Q: How can a helical binder grip a site on Arabidopsis thaliana Expansin-A21 where aromatic rings and prolines, which favor burial, lie among acidic groups that need water or polar partners?

The target: ANVAAAPGTNGLDTAWYDARAAYYGDIHGGGTELEGACGYGDLNKHGYGLATAALSTALFNSGASCGACYEIMCSPNPQGCLSGSIKITATDLCPPGSAWCYLPNKHFDLSLPMFIKIAQVKAKMVPVRYRRVPCAKTGGVKFEVKGNPNILTILPYNVGGAGDIIAVSAKGSKTAWVVMSRYWGQNWTTNVNLTGQSVSLRVTTSDGITKDFTDVMPASWGFGQTFDGKTNF

The starting binder: MAPEPWEIEQRREVEELRKKFKEKRKNFDEKEAIREFEEIQDRYFNKYGGSPFLERLLKLNRELHEEFYAFARQIRREQQ

Modelled complex:
Amino acid sequence: ANVAAAPGTNGLDTAWYDARAAYYGDIHGGGTELEGACGYGDLNKHGYGLATAALSTALFNSGASCGACYEIMCSPNPQGCLSGSIKITATDLCPPGSAWCYLPNKHFDLSLPMFIKIAQVKAKMVPVRYRRVPCAKTGGVKFEVKGNPNILTILPYNVGGAGDIIAVSAKGSKTAWVVMSRYWGQNWTTNVNLTGQSVSLRVTTSDGITKDFTDVMPASWGFGQTFDGKTNF
Amino acid sequence: MAPEPWEIEQRREVEELRKKFKEKRKNFDEKEAIREFEEIQDRYFNKYGGSPFLERLLKLNRELHEEFYAFARQIRREQQ
């Protein structure tokens, strides 16, 4: 059973935990906007920008952590740390063998512009504390439709609240609810044929909140389109 | 459980793709590499994604996605 979150925290466990952070890319964020293991594609096009992180295997949780938001601060010490904190969204995996990402290590690999807000560049890697925080998003959840007639794939993005998703279901106008499977990252899939039907989507975020996006895909929907859910978490 | 022959072949195709793009060194085109990788994944999903293979395919495809994006990330780091 889940432990209830503390009051006033939007249902998230916001306790501080220890990890490490390093950086990659250039001073302008070059090299960090590219596609990652969460499936969000071009991070600028999908609205994530540079305030993102690649998570070590211990934190990535096989894609379940995609979209989760974290506040990160350098652990107090007189060398290497700057005051303050940053907020980032998990968008990628930092695999074993690169940086400090071996199991069981908890590590955030940050864009350089984000790293230098909490640490001196010459430190290269610093101990940090991190906590889950709500994802601040504007507008509705977006649903990018991928795949082909044999495989419907949905990428929910711009997800507020907890940010990370634990369940997605789809309902065609002529079907019952169909539980979708996580394909990879934040891509969810079904091989039930829903072409030619309007589609409703049901999304449950990691804090247990479920929302229905009724007929968010009209019967005329096509692959490659993105639909606005109009509400958010 | 022993892998199905198609699982072995899918891993082989992805490994050959990694070799192809690693040999490009500083000419590595990440977008093209990802496009070719996804074409492989979609082909196997289309062919083997039905019951009884769906769960096995999802597990394999997830693993290969994580490995390939890690490969792409590593090449980006080596070019810095």
């Amino acid at each position: 059973a889940n432990v209830a979150a503390a009051p006033g925290t939007n249902g998230l466990d916001t306790a501080w935990y220890d990890a490490r952070a390093a950086y990659y890319g250039d001073i302008h964020g070059g090299g960090t906007e590219l596609e990652g293991a969460c499936g969000y594609g071009d991070l600028n096009k999908h609205g994530y920008g540079l305030a993102t992180a690649a998570l070590s295997t211990a934190l990535f949780n096989s894609g379940a952590s995609c979209g989760a938001c974290y506040e990160i601060m350098c652990s107090p010490n007189p060398q290497g740390c700057l005051s303050g904190s940053i907020k980032i969204t998990a968008t990628d995996l930092c695999p074993p063998g690169s940086a400090w990402c071996y199991l069981p290590n908890k590590h955030f690999d940050l864009s350089l512009p984000m790293f230098i807000k909490i640490a001196q560049v010459k430190a290269k890697m610093v101990p940090v504390r991190y906590r889950r925080v709500p994802c601040a998003k504007t507008g509705g959840v977006k649903f990018e439709v991928k795949g082909n007639p044999n495989i419907l794939t949905i990428l929910p993005y711009n997800v507020g609240g907890a940010g990370d998703i634990i369940a997605v279901s789809a309902k065609g106008s002529k079907t019952a609810w169909v539980v979708m499977s996580r394909y990879w990252g934040q891509n969810w899939t079904t091989n039930v044929n829903l072409t030619g039907q309007s589609v409703s989507l049901r999304v449950t975020t990691s804090d247990g909140i479920t929302k229905d996006f009724t007929d968010v895909m009209p019967a005329s929907w096509g692959f490659g389109q993105t639909f606005d859910g109009k509400t958010n978490f | 459980m022993a892998p199905e022959p198609w699982e072995i072949e899918q891993r082989r195709e992805v490994e050959e793709l990694r070799k192809k793009f690693k040999e490009k060194r500083k000419n590595f085109d990440e977008k093209e590499a990802i496009r070719e990788f996804e074409e492989i994944q979609d082909r196997y999903f289309n062919k083997y994604g039905g019951s009884p293979f769906l769960e096995r395919l999802l597990k394999l495809n997830r693993e290969l996605h994580e490995e390939f994006y890690a490969f792409a990330r590593q090449i980006r780091r080596e070019q810095q």

A: It must balance packing against polar chemistry. Every structure and outcome here is predicted, and none comes from measurement. Edited residues belong to the binder, and the partners they touch belong to the target. Each variant is compared with the working design, the best so far.

Q: The first variant has N46->D on binder helix 2, plus E66->Q and R76->K on helix 3. N46 hydrogen-bonds to target N148, E66 lies against F60 and L93, and R76 against L34. What is the verdict?

A: Detrimental, by prediction. D46 keeps its bond, but Q66 only grazes target S62, and K76 only grazes G31 and L34. Binder R73 also loses its salt bridge to D109. The thinner contacts may explain the decline.

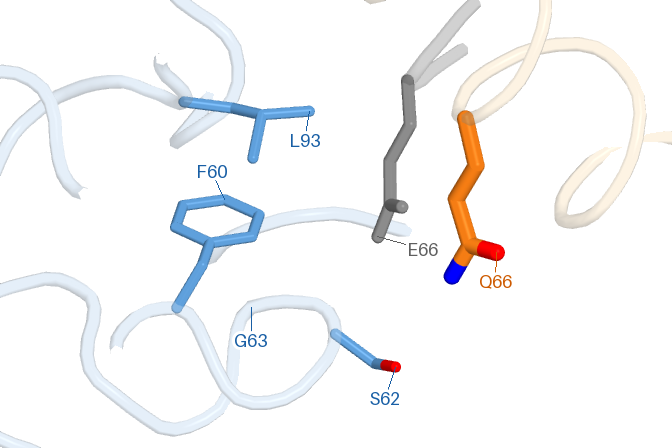
E66->Q is shown with the old side chain gray, the new one orange, and target F60, S62 and L93 blue. Throughout, dashed lines are the polar contacts of just the one model drawn; a bond that most other predictions lack is treated as absent in the text.

Q: Is E30->L with E38->R and N61->Q worth synthesizing for tighter binding? On helix 2, E30 touches target L34 and E38 brushes W184; on helix 3, N61 packs against and hydrogen-bonds to Y183.

A: No, it is predicted to bind far worse. L30 hardly reaches L34, R38 engages Y183 and W184, and Q61 keeps its predecessor's contacts. Despite gains elsewhere, packing on target F60, E35 and Y24 is reduced, suggesting that the binder shifts.

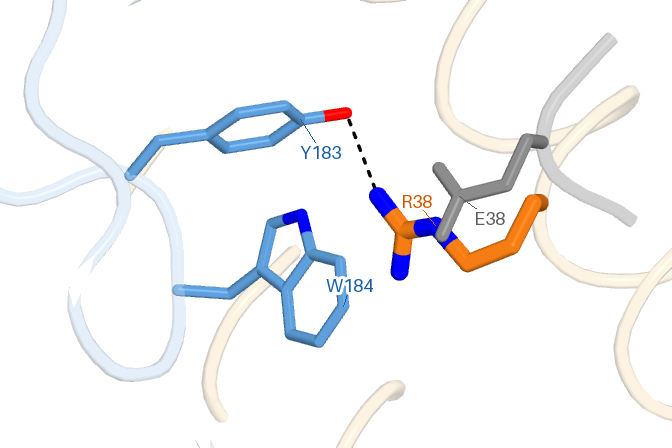
E38->R is shown beside target Y183 and W184.

Q: Does E30->F with R73->H impair binding? E30 touches target L34, while R73, on helix 3, rests on Y24 and forms salt bridges with D92 and D109.

A: Yes, predicted binding is impaired. F30 meets E35 and H73 meets P95, without the salt bridges. Binder E66, Y69 and R76 also lose contacts, so the cost may be spread widely.

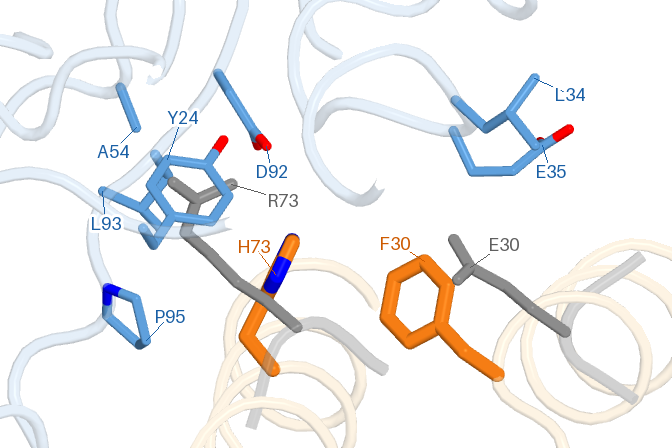
R73->H and E30->F are shown with target Y24, L34, E35, D92 and P95.

Q: What is the verdict on N61->L with R76->L? N61 hydrogen-bonds to target Y183, and R76 leans on L34.

A: Strongly detrimental in the prediction. No reliable bound arrangement emerges. Leucine cannot preserve the side-chain bond to Y183, which is one possible cause.

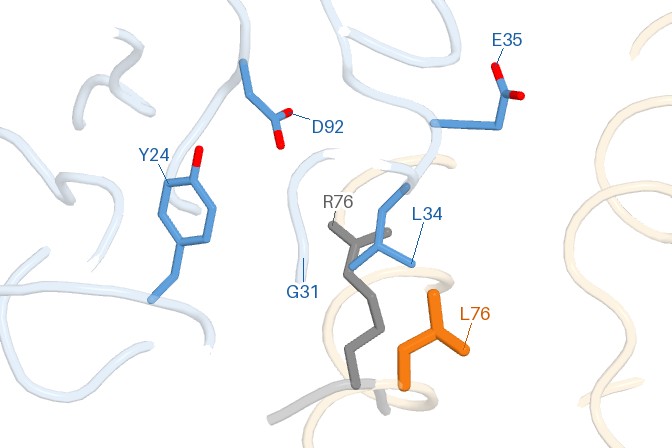
R76->L is shown near target Y24, L34 and E35.

Q: Is E55->Q with R73->H worth making? E55, on helix 3, has no steady partner; R73 engages target Y24, D92 and D109.

A: Yes, likely: predicted binding improves, and this becomes the working design. Q55 brushes S181, while H73 nestles against Y24, C94 and P95 and hydrogen-bonds to D109. Binder R76 gains contacts with Y24 and the E35 backbone. A compact polar ring may suit this mixed patch, but its earlier showing alongside F30 suggests that context matters.

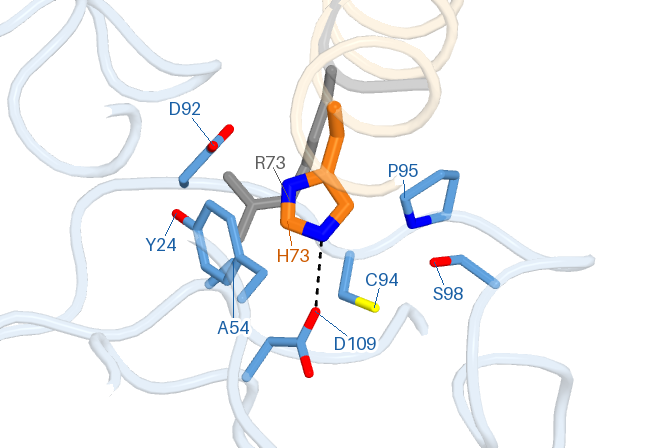
R73->H is shown among target Y24, C94, P95 and D109.

Q: Does R62->W with H73->N weaken binding? R62, on helix 3, bonds to the backbone of target R182; H73 occupies the patch around Y24 and D109.

A: Yes, predicted binding suffers greatly. The model finds no dependable placement, so contacts cannot show whether the bulky tryptophan or the lost histidine ring is responsible.

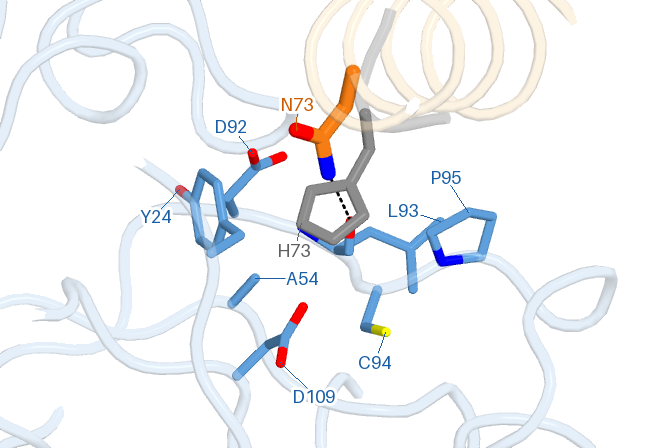
H73->N is shown with target Y24, D92, P95 and D109.

Q: Your verdict on N46->D with H65->Q? N46 bonds to target N148, while H65, on helix 3, packs against and bonds to W184.

A: Predicted to be very detrimental, again without a trustworthy complex. Glutamine can hydrogen-bond but has no ring to set against W184. That may matter, although D46 could also contribute.

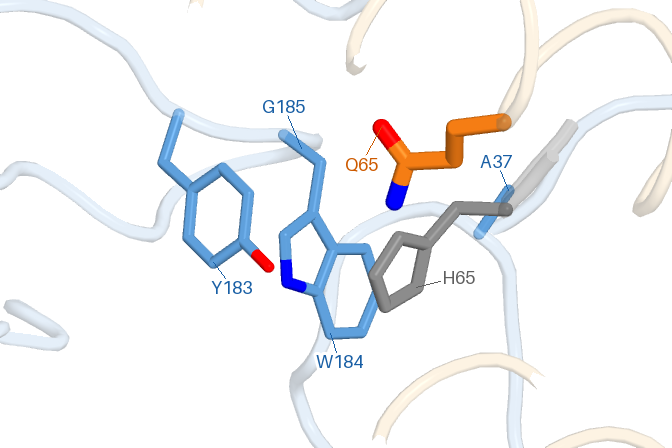
H65->Q is shown beside target A37, Y183 and W184.

Q: Would F45->K, L54->F and L58->V together merit synthesis? F45, on helix 2, touches target I151 and Y183. On helix 3, L54 touches N191, and L58 touches Y183 and T189.

A: Probably yes: computed binding improves, and all three edits enter the working design. K45 retains I151 and Y183, V58 retains Y183, and F54 spreads across I151, T189, T190 and N191. The broad ring plausibly covers this surface better, though its contribution is not isolated.

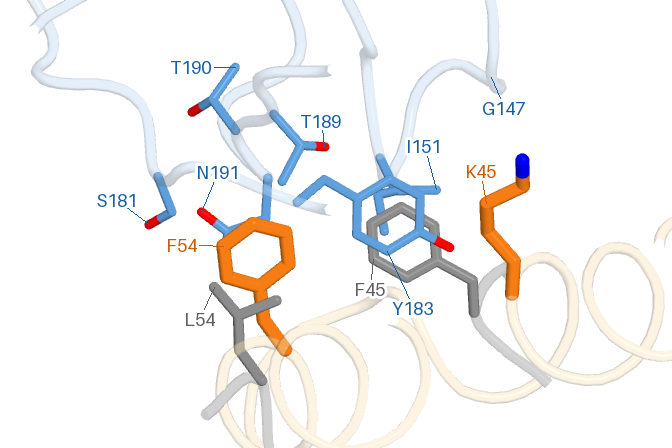
F45->K and L54->F are shown with target I151, Y183, T189 and N191.

Q: Does F54->I with Q74->G impair binding? F54 covers target I151 and T189 through N191; Q74, on helix 3, skims G97.

A: Yes, modelled binding is weaker. I54 keeps I151 and N191 but loses the threonines, and G74 scarcely meets P95. Reduced coverage or glycine's tendency to loosen helices could be responsible.

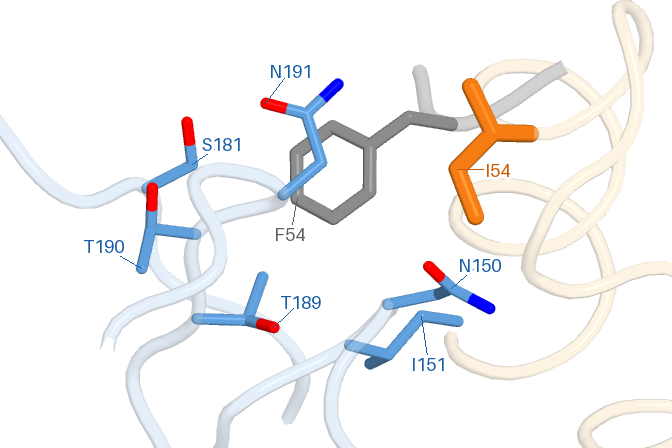
F54->I is shown against target I151, T189, T190 and N191.

Q: What is the verdict on E30->F with R62->T? E30 touches target L34; R62 bonds to the R182 and Y183 backbone and lies against Y183 and W184.

A: Neutral, as predicted, so the working design stays. F30 touches L34 and E35, while T62 packs against W184 and bonds to its backbone. That substitute bond may compensate for losing arginine.

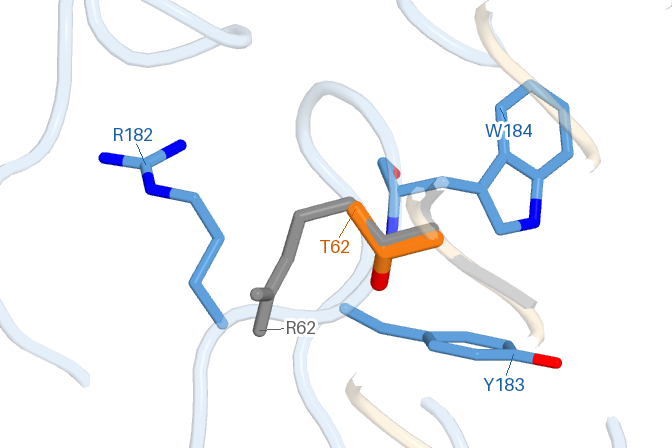
R62->T is shown beside target R182, Y183 and W184.

Q: Is I34->V with Y69->I worth synthesizing? Binder I34, on helix 2, grazes target E35. Y69, on helix 3, bonds to E35 and also touches G36, A37 and W184.

A: Probably not; predicted binding looks unchanged. V34 still grazes E35, and I69 keeps only A37. Gains elsewhere, including a bond from binder Q55 to S181, may offset the losses.

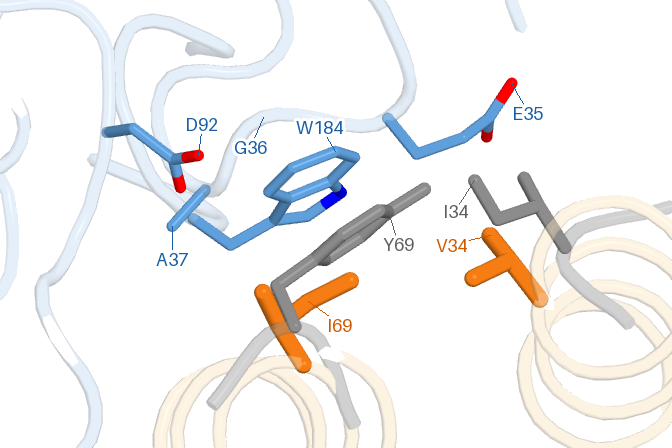
Y69->I and I34->V are shown with target E35, G36, A37 and W184.

Q: Does L57->F with H73->Y harm binding? L57, on helix 3, brushes target I151. H73 touches Y24, C94 and P95 and bonds to D92 and D109.

A: No, predicted binding is left intact, and the working design stays. F57 lies against I151 and Y183. Y73 adds A54 and S98 and keeps the D109 bond, but loses the D92 bond. Extra packing apparently need not bring a benefit.

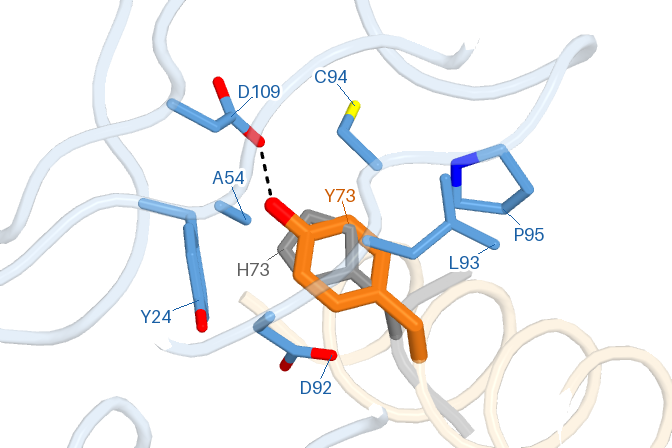
H73->Y is shown among target Y24, A54, D92 and D109.

Q: And the verdict on F54->L with H65->Y? F54 spans target I151 and T189 through N191; H65 touches and bonds to W184.

A: Neutral in the model, so neither is kept. L54 loses the threonines, while Y65 meets Y183 and W184 without the hydrogen bond. Broader aromatic packing at 65 might balance a loss at 54, or both edits may simply be mild.

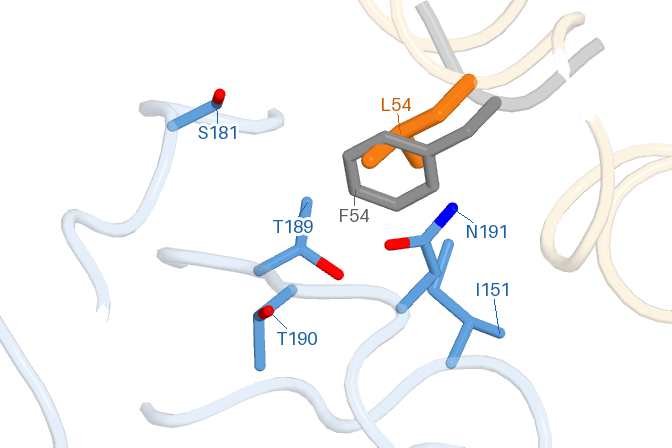
F54->L is shown against target I151, T189, T190 and N191.

Q: Is E30->H with N61->L worth making for a tighter grip? E30 rests on target L34; N61 touches and bonds to Y183.

A: No, it is expected to bind far worse. Both new residues keep their packing partners, but L61 loses the hydrogen bond, and binder R76 loses its bond to E35. Since the Q61 variant keeps the Y183 bond and also fares badly, asparagine's particular size and geometry may matter.

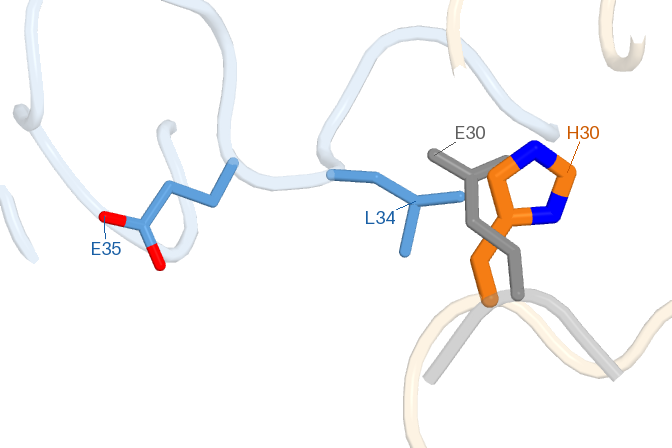
E30->H is shown beside target L34 and E35.

Q: Do Y69->I, A70->V and R77->A, all on helix 3, impair binding? Y69 contacts target E35 through A37 and W184, and A70 touches P95. R77 rests on Y24, bonds to S98 and the Y23 backbone, and pairs with D109.

A: Yes, severely, according to the prediction. I69 touches E35 and A37, V70 retains P95, and A77 has no steady partner. Because I69 is tolerated in another variant, suspicion falls on the lost arginine network or the added bulk at 70.

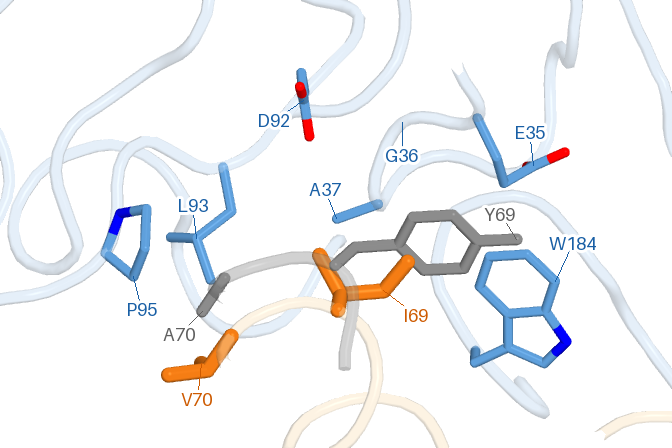
Y69->I and A70->V are shown with target E35, A37, P95 and W184.

Q: What is the verdict on R62->Y with A70->I? R62 holds the target backbone at R182 and Y183, and A70 sits against P95.

A: Highly detrimental, as computed. Binder Y62 bonds instead to the backbone of target S62, and I70 reaches L93, P95 and P96. Binder V58, E66 and Y69 lose contacts, suggesting that the bulkier residues displace the helix.

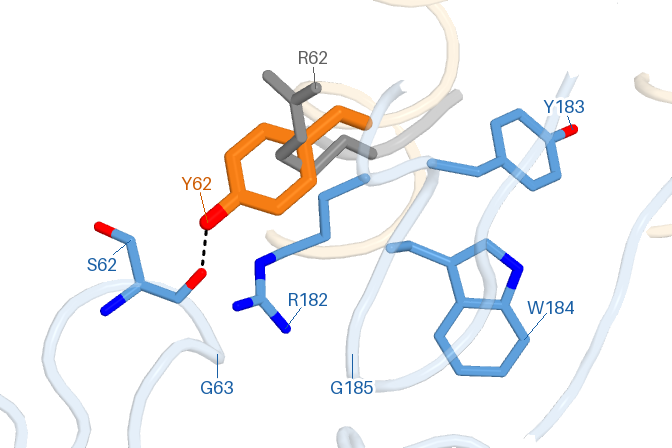
R62->Y is shown near target S62, R182, Y183 and W184.

Q: Does K45->Y with Y69->D deserve synthesis? K45 touches target I151 and Y183; Y69 bonds to E35 and covers G36, A37 and W184.

A: No, predicted binding is much worse. Y45 adds bonds to T189 and the T190 backbone, but D69 touches only A37. Isoleucine can give up the same contacts without a net penalty, so negative charge near target E35 is a plausible culprit, though Y45 is not cleared.

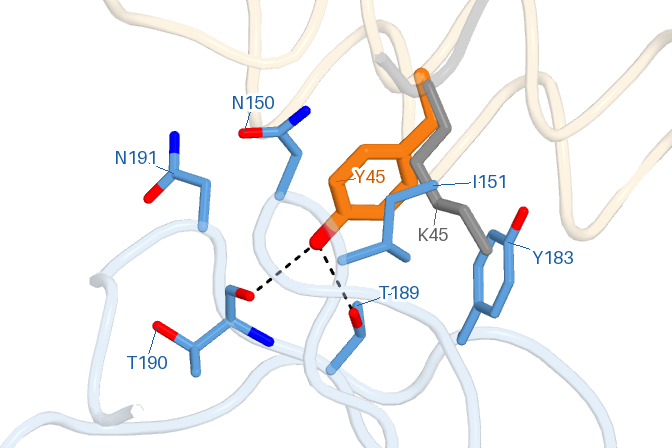
K45->Y is shown with target I151, Y183, T189 and T190, with the old binder laid onto the new pose.

Q: Does E30->F with I34->K impair binding? E30 touches target L34, and binder I34 only skims E35.

A: No, predicted binding improves, and this becomes the working design. F30 covers L34 and E35, while K34 forms a salt bridge with E35. Removing an acid and adding a base probably suits this acidic loop. Earlier F30 variants bring no gain, which points toward K34 or the pairing.

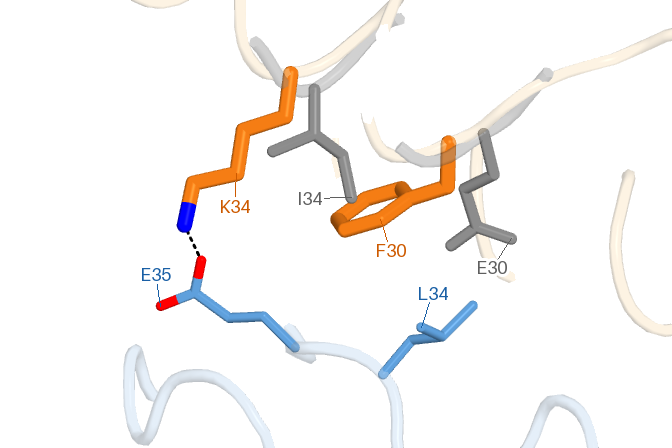
E30->F and I34->K are shown beside target L34 and E35.

Q: Which design is best overall?

A: This last one, predicted to be far better than the start. It carries E30->F, I34->K, F45->K, L54->F, E55->Q, L58->V and R73->H.

Its sequence: MAPEPWEIEQRREVEELRKKFKEKRKNFDFKEAKREFEEIQDRYKNKYGGSPFFQRLVKLNRELHEEFYAFAHQIRREQQ

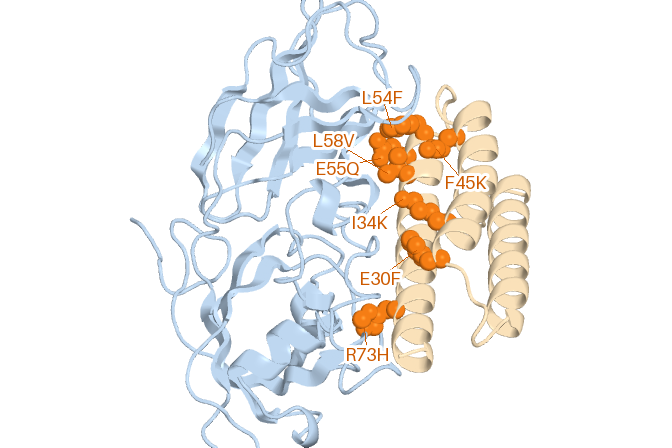
The final complex is shown with the target pale blue, the binder pale orange, and side chains that differ from the start as orange spheres.

Q: What does this target want from a binder?

A: Because the edits come in groups, individual preferences are inferences. The predictions favor a ring at binder 30 together with a positive charge at 34, facing target L34 and E35. They favor a broad hydrophobic side chain at 54, over I151 and T189 through N191, accompanied by binder K45 and V58.

Around target Y183 and W184, they favor asparagine at 61, a side chain at 62 that bonds to the nearby backbone, and a ring at 65. Toward target Y24, P95 and D109, they favor a small residue at 70, a polar ring at 73 and arginine at 77, with binder R76 holding the E35 backbone.

They argue against replacing N61, adding bulk at 62 and 70, placing an acid at 69, or trimming R77. New contacts appear most useful when the existing polar anchors survive.